The target is a DUF2237 domain-containing protein, and the binder is a nanobody (VHH). The site on the target is made almost entirely of loops, with small contributions from a strand and a helix.

Target sequence: MDKNVLGTALKACCYAPKTGFYRDGFCKTGPEDVGTHVVCAIMTEEFLVYTKSQGNDLSTPIKMYQFPGLKPGDKWCLCASRWKQAYRAGKAPDVLLEATHEKALEIIDFELLLEHKYSEDQP

Starting nanobody: QLQLVESGGGLVQAGGSMRLSCAASGSVSGYIVGWHRQAPGKQRELVAAILPLSTSYDDSVKGRFTISRDNTKNTVYLQMNSLKVEDTAVYYCARVGDDPGDLDYWGQGTQVTVSS

Backbone model:
Amino acid sequence: MDKNVLGTALKACCYAPKTGFYRDGFCKTGPEDVGTHVVCAIMTEEFLVYTKSQGNDLSTPIKMYQFPGLKPGDKWCLCASRWKQAYRAGKAPDVLLEATHEKALEIIDFELLLEHKYSEDQP
Amino acid sequence: QLQLVESGGGLVQAGGSMRLSCAASGSVSGYIVGWHRQAPGKQRELVAAILPLSTSYDDSVKGRFTISRDNTKNTVYLQMNSLKVEDTAVYYCARVGDDPGDLDYWGQGTQVTVSS
């Protein structure tokens, strides 16, 4: 059973758009996932613009790759190194810790993820 | 660092066939690999892709082009049949890097010229 960074069962990140390296809605990983697509993040315009400027265009749809193109507010399983790159530039999006795979901790200190914890607080 | 080398291009008459190879210095198993092409004065376009569980094609090549993968040789192929003059381009393979829109690993390209 896959675990999240909190040590509990990994929750789904998003089904619409259907995310994950395996396109099953979960930020699961395996030996074939060299990008380690384990960080469930909520897209912001700031991050999408920044990461595109770094060679990672997540905004343009690529139908043939089954990639829908992301908009602010969408949830997506990000490559851990791309999230960390954005963090160092002050551009990292917030993350859903319960949907972020424990393997993220091999690349990103837990405190950094906690700093960017997404809260679904009600107004 | 992954390196990709395209081969198999050349001159062919319209209606003919050609097979391109994309040899990788590392694993291509489980990755998304795409064949792109760029004709003179045009933007590079994705024409065929192989995903872990499926393949996809641009409408302009459906039924004529077939993408496949040999994991034991770390090689992706593009079989091109019923070639048209409009298929003339430099063909590139690319493996998806960190994310779907991140094509960090590109080959140098192989020229395909289709004569009438």

Residues are numbered sequentially along each chain, without an antibody numbering scheme. All structures and mutational effects described here are computed predictions, and none has been checked in the laboratory.

In the starting model, the nanobody's I32, L46, A49, L51 and V96 gather around target Y65, while CDR2 serines hydrogen-bond to the neighbouring target residues M64 and Q66. CDR1 also meets target V34. The acidic CDR3 makes polar contacts with target H37, N56, D57 and R82. Each mutant is built on the running best and compared with it, beginning with this design.

The CDR3 mutation D99L is predicted to be deleterious. The aspartate hydrogen-bonds to target H37 and N56 and rests against L58. Leucine is similar in size, but its side chain cannot form those bonds, a plausible reason why the mutant cannot be placed reliably on the target.

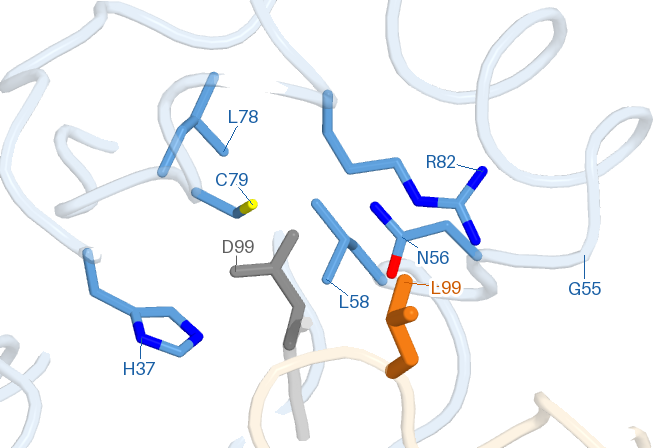
D99L laid onto the earlier pose, with the old side chain in gray, the new one in orange and target residues, including H37, N56 and L58, in blue. These views use one predicted model apiece and draw its polar contacts as dashes; a bond that most other predictions lack is treated as absent in the text.

In CDR2, S56Y is predicted to be deleterious. The serine lies against target M64 and hydrogen-bonds to its backbone. With tyrosine the binding mode becomes uncertain, perhaps because the ring needs more room than the target loop allows.

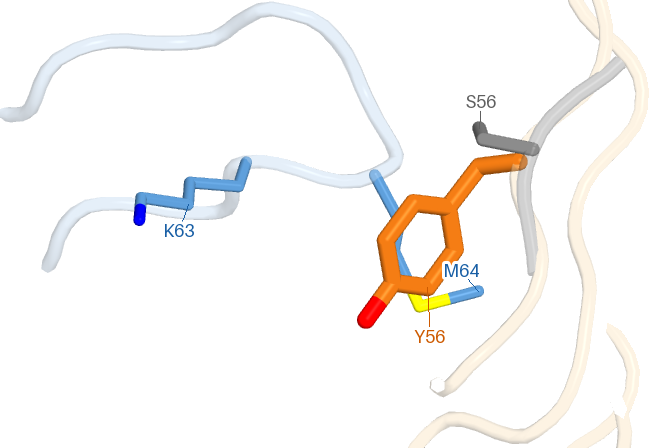
S56Y laid onto the earlier pose, beside target K63 and M64.

S29G, in CDR1, is predicted to be neutral, and the starting design remains the running best. The serine only grazes target E32, and glycine makes no lasting contact. Elsewhere, binder D99 loses its hydrogen bond to target H37, with no evident net cost.

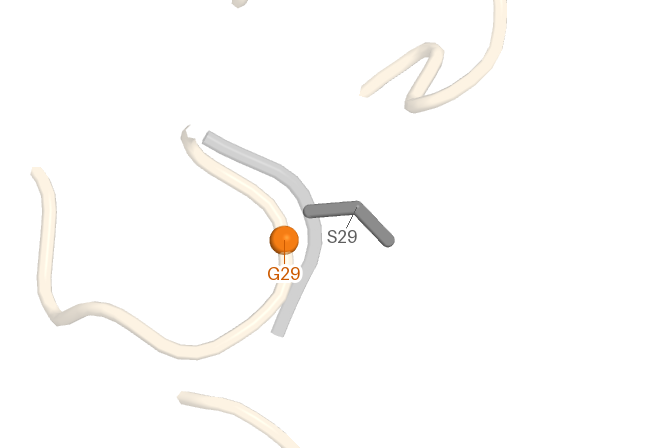
S29G, with no target residue close enough to be drawn.

The CDR3 mutation D104A is predicted to be beneficial, and this mutant becomes the running best. Neither residue is in steady contact with the target, so the contacts do not explain the gain. Removing a charge from an aspartate-rich loop might ease repulsion within it, but that is conjecture.

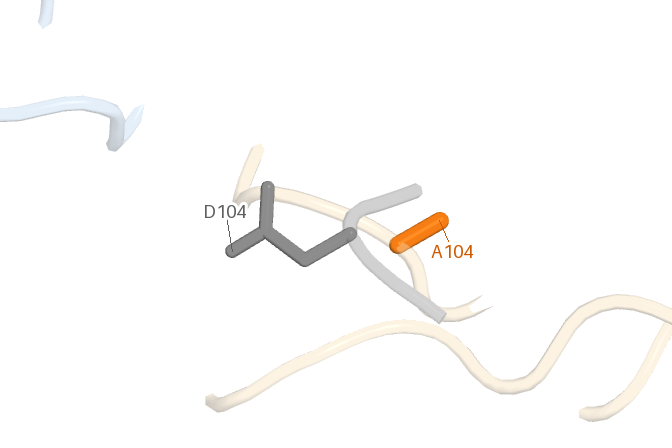
D104A, with the old binder laid onto the new pose and no target residue close enough to be drawn.

With D104A carried forward, L51H in CDR2 is predicted to be strongly deleterious. Leucine presses against target Y65 and Q66, whereas the histidine mutant has no well-defined placement. A flat, more polar ring is probably a poor substitute in the hydrophobic cluster around the target tyrosine.

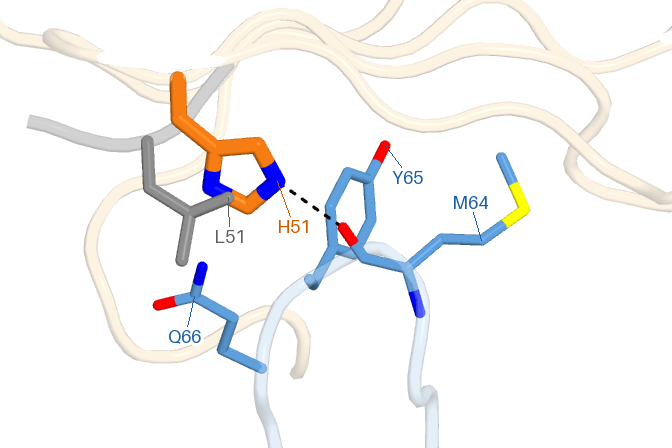
L51H with target M64, Y65 and Q66.

For P100W, in CDR3, the predicted effect is deleterious. Proline sits against the rings of target Y65 and F67 while restraining its own backbone. Tryptophan leaves the complex poorly determined, suggesting that extra hydrophobic surface cannot replace this compact fit.

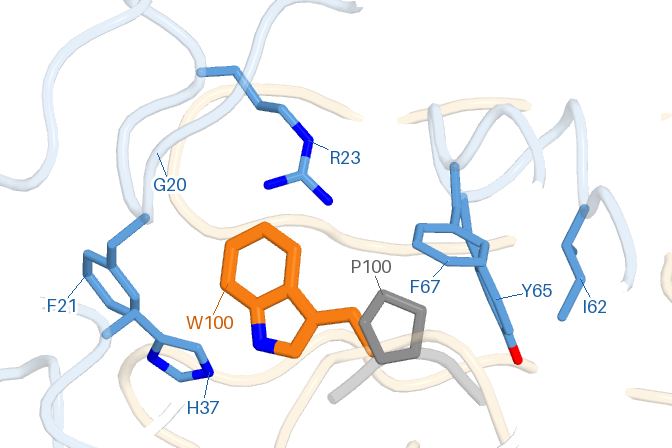
P100W among target residues including F21, I62, Y65 and F67.

G30R, in CDR1, is predicted to be deleterious. Glycine brushes target F21 and E32, and arginine makes only a glancing contact with target Y22. Binder D98 trades its contact with target C79 for one with H37, binder Y31 leaves target V34, and binder G101 loses its backbone hydrogen bond to target D57. The long side chain seems to disturb the interface while adding little.

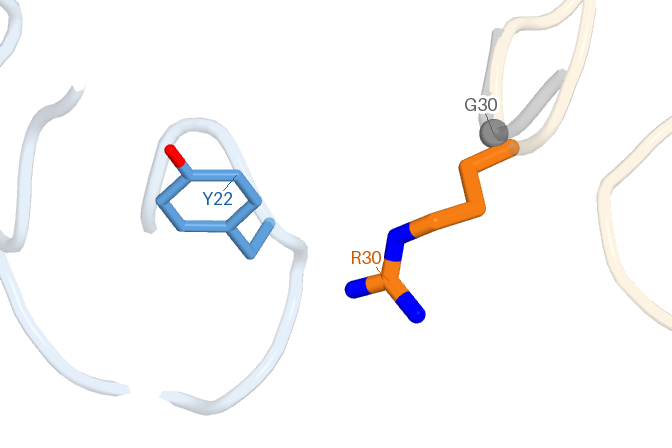
G30R near target Y22, with the old binder laid onto the new pose.

Within CDR3, G101P is predicted to be deleterious. The glycine forms a main-chain hydrogen bond with the backbone of target D57. Proline lacks an amide hydrogen and restricts the loop's shape, and either property could explain why no dependable binding mode emerges.

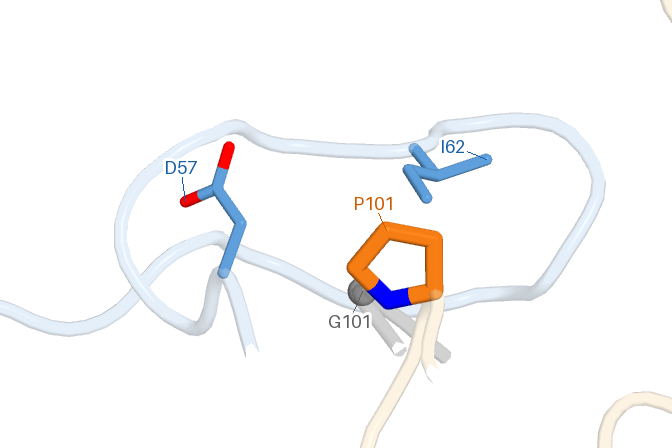
G101P with target D57 and I62.

The CDR2 mutant P52D is predicted to be strongly deleterious. Proline lies against target F21, and with aspartate the nanobody's position becomes uncertain. A carboxylate is a poor partner for a phenyl ring, and the loop may also miss the rigidity of proline.

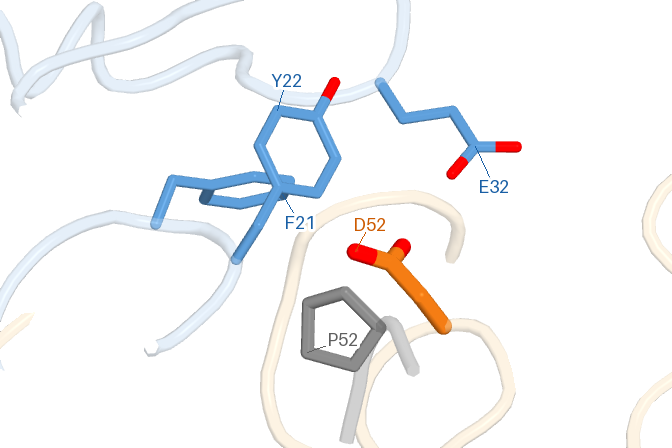
P52D laid onto the earlier pose, near target F21, Y22 and E32.

Back in CDR3, D99G is predicted to be deleterious. In the running best, the aspartate hydrogen-bonds to target H37 and touches L58, while the glycine mutant cannot be placed with confidence. Since both a hydrophobic replacement and removal of the side chain fare worse, the polar group itself probably matters.

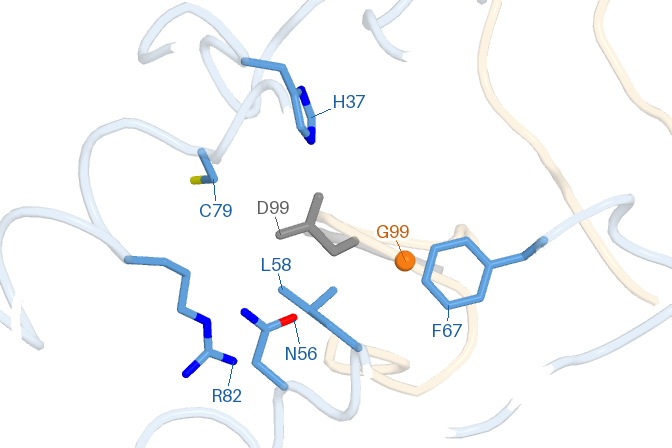
D99G with target residues including H37, N56 and L58.

D102L, further along CDR3, is predicted to be deleterious. The aspartate forms a salt bridge with R82 on a target helix. Leucine offers the arginine no countercharge, which may be why the modelled complex becomes unreliable.

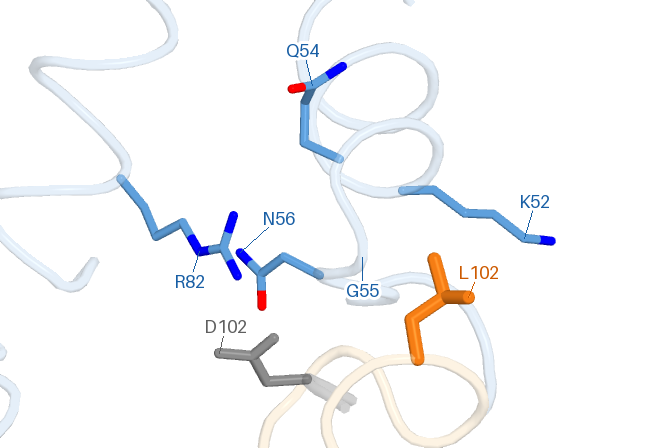
D102L laid onto the earlier pose, with target residues including G55, N56 and R82.

The prediction for S56V in CDR2 is strongly deleterious. Valine lacks the hydroxyl with which serine can bond to the backbone of target M64, and the mutant has no clear binding mode. Valine also branches close to the main chain, so either lost bonding or crowding could be responsible.

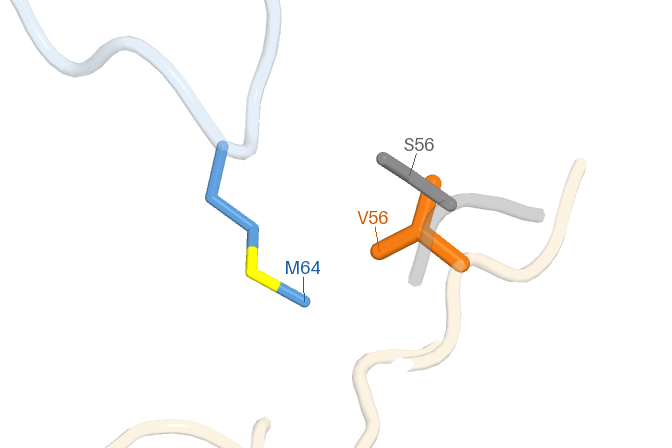
S56V beside target M64.

At the same position, S56A is predicted to be neutral and is not carried forward. Alanine keeps the contact with target M64 and gives up the hydrogen bond without apparent penalty. This points to crowding as the likelier problem with tyrosine and valine, and shows that a hydrogen bond seen in a model can be dispensable.

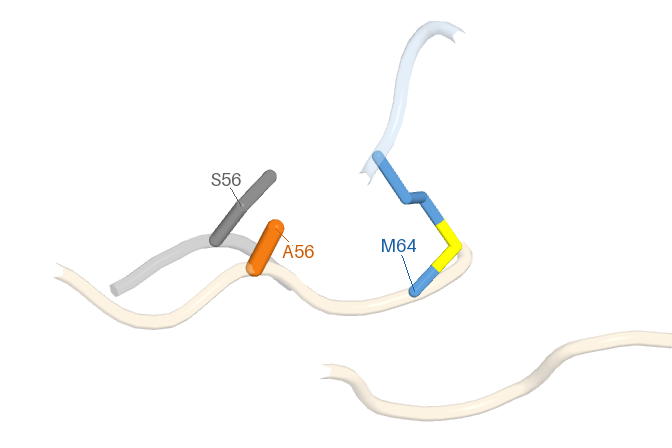
S56A beside target M64.

In CDR3, D98Y is predicted to be strongly beneficial, and it joins D104A in the running best. The aspartate touches target C79 and makes a backbone hydrogen bond to target H37. Tyrosine keeps both interactions and also lies against target V34 and G35. The gain probably comes from the ring covering surface that the short, charged side chain leaves unused.

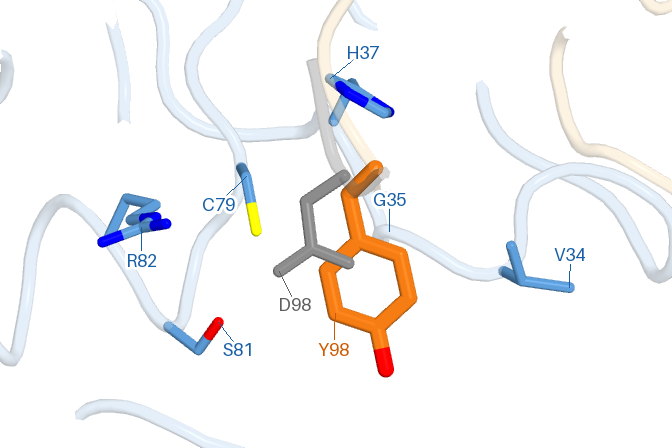
D98Y with target residues including V34, G35, H37 and C79.

On this double mutant, G101Q in CDR3 is predicted to be strongly deleterious. Glutamine touches target D57, but the backbone hydrogen bond is gone and the nanobody shifts. Binder H36 gains a hydrogen bond to target Y65, and binder Y98 reaches target F21 and R23. However, binder P52, L53 and Y98 lose their contacts with target F21, Y22 and V34, respectively. Together with G101P, this suggests that glycine lets the two backbones meet in a way that other residues hinder.

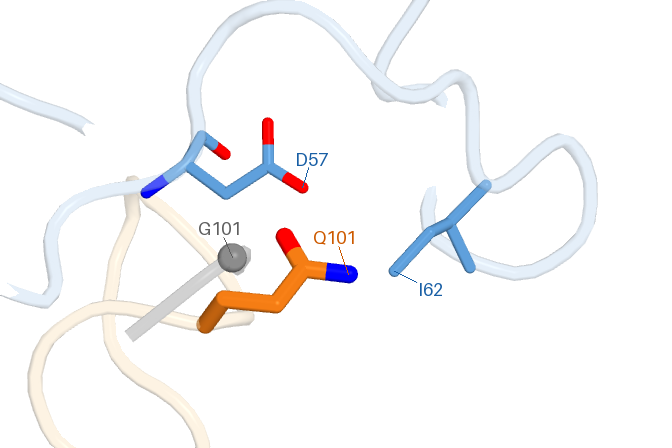
G101Q with target D57 and I62.

Its neighbour D102Y is predicted to be strongly deleterious. The aspartate touches target N56 and pairs with the charge of target R82, whereas tyrosine merely leans on the arginine. Binder Y31 gains contact and a hydrogen bond with target E32, and binder Y98 trades target V34 for G20, while binder P52 and L53 come away from target F21 and Y22. As with leucine, the missing salt bridge is a likely cause.

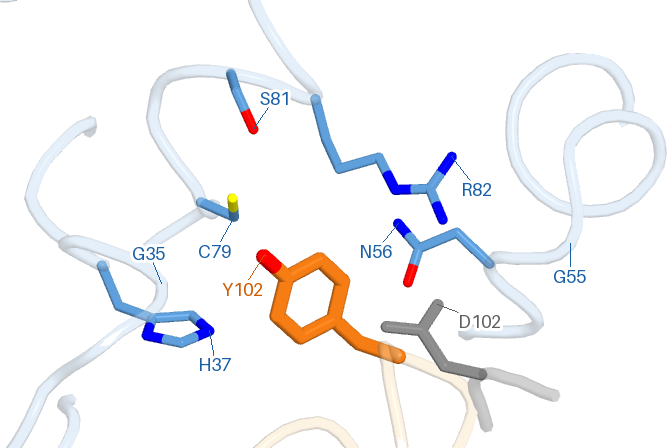
D102Y with target residues including G55, N56 and R82.

In CDR1, I32M is predicted to be deleterious. Both side chains rest on target Y65, and the backbone of binder G34 even gains a hydrogen bond to that tyrosine. The contacts therefore do not explain the loss, although flexible methionine may fit less snugly than isoleucine.

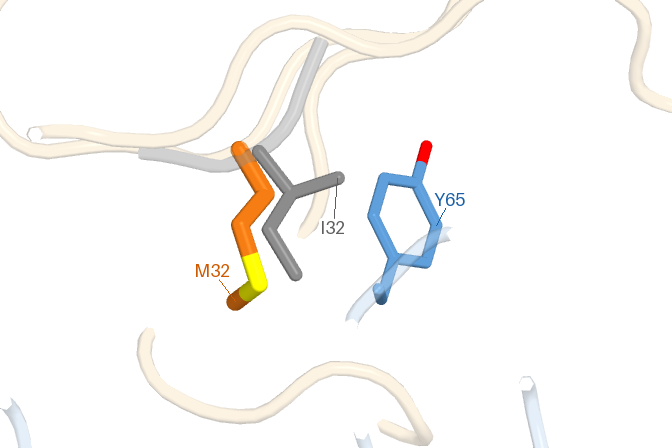
I32M beside target Y65.

The adjacent mutation Y31R is predicted to be strongly deleterious. Tyrosine and arginine both contact target V34, so no lost contact accounts for the result. An aromatic ring may simply suit the nonpolar valine better than a flexible, charged chain does.

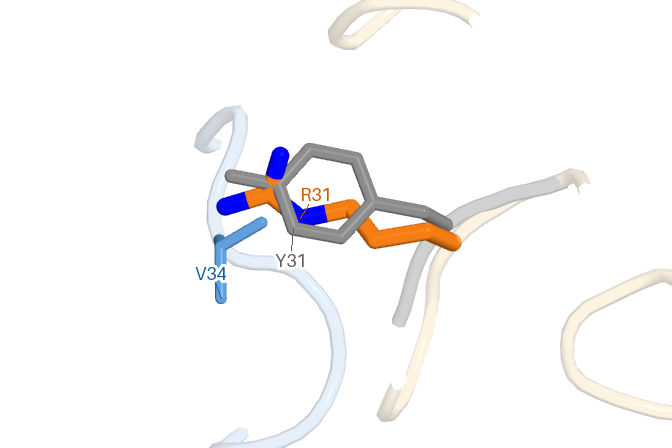
Y31R beside target V34.

S54G, in CDR2, is predicted to be strongly deleterious. Serine hydrogen-bonds to target Q66, while glycine keeps no stable contact. The penalty may reflect the lost bond, a more flexible loop or both.

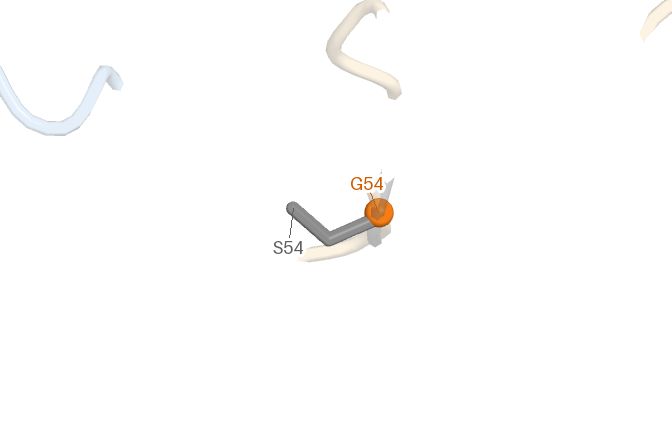
S54G, with the old binder laid onto the new pose and no target residue close enough to be drawn.

The best design overall carries D98Y and D104A. It is predicted to be far better than the starting nanobody, and its interface is modelled with confidence.

Final nanobody: QLQLVESGGGLVQAGGSMRLSCAASGSVSGYIVGWHRQAPGKQRELVAAILPLSTSYDDSVKGRFTISRDNTKNTVYLQMNSLKVEDTAVYYCARVGYDPGDLAYWGQGTQVTVSS

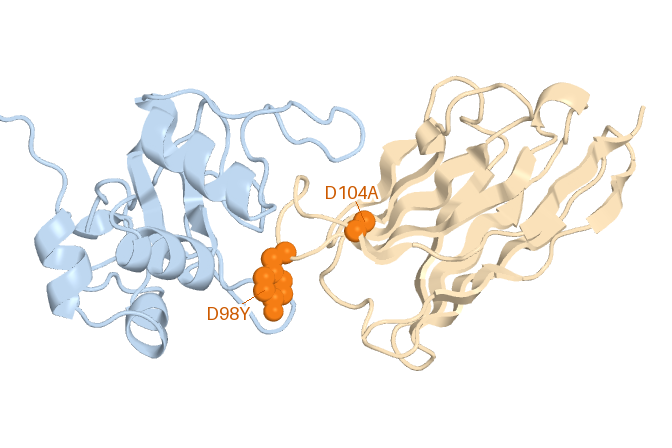
The whole final complex, with the target in pale blue, the nanobody in pale orange and the side chains introduced by D98Y and D104A as orange spheres.

Against this target, the predictions favor a CDR3 that combines aromatic packing with specific polar contacts. Tyrosine at binder position 98 covers target V34, G35 and C79. Aspartates at 99 and 102 meet target H37 and R82, a compact proline at 100 fits against target Y65 and F67, and glycine at 101 pairs with the backbone of target D57. Alanine is preferred to aspartate at 104, despite making no steady contact.

Outside CDR3, the predictions favor keeping aromatic or nonpolar side chains on the target's hydrophobic ones: binder Y31 on target V34, binder I32 and L51 on target Y65, and binder P52 on target F21. They also favor serine at binder position 54, where it bonds to target Q66, and a small residue, serine or alanine, at 56 beside target M64. The changes to avoid, on these predictions, are charged or polar replacements at the hydrophobic contacts, added bulk at binder positions 30, 56, 100 and 101, and loss of the carboxylates at 99 and 102.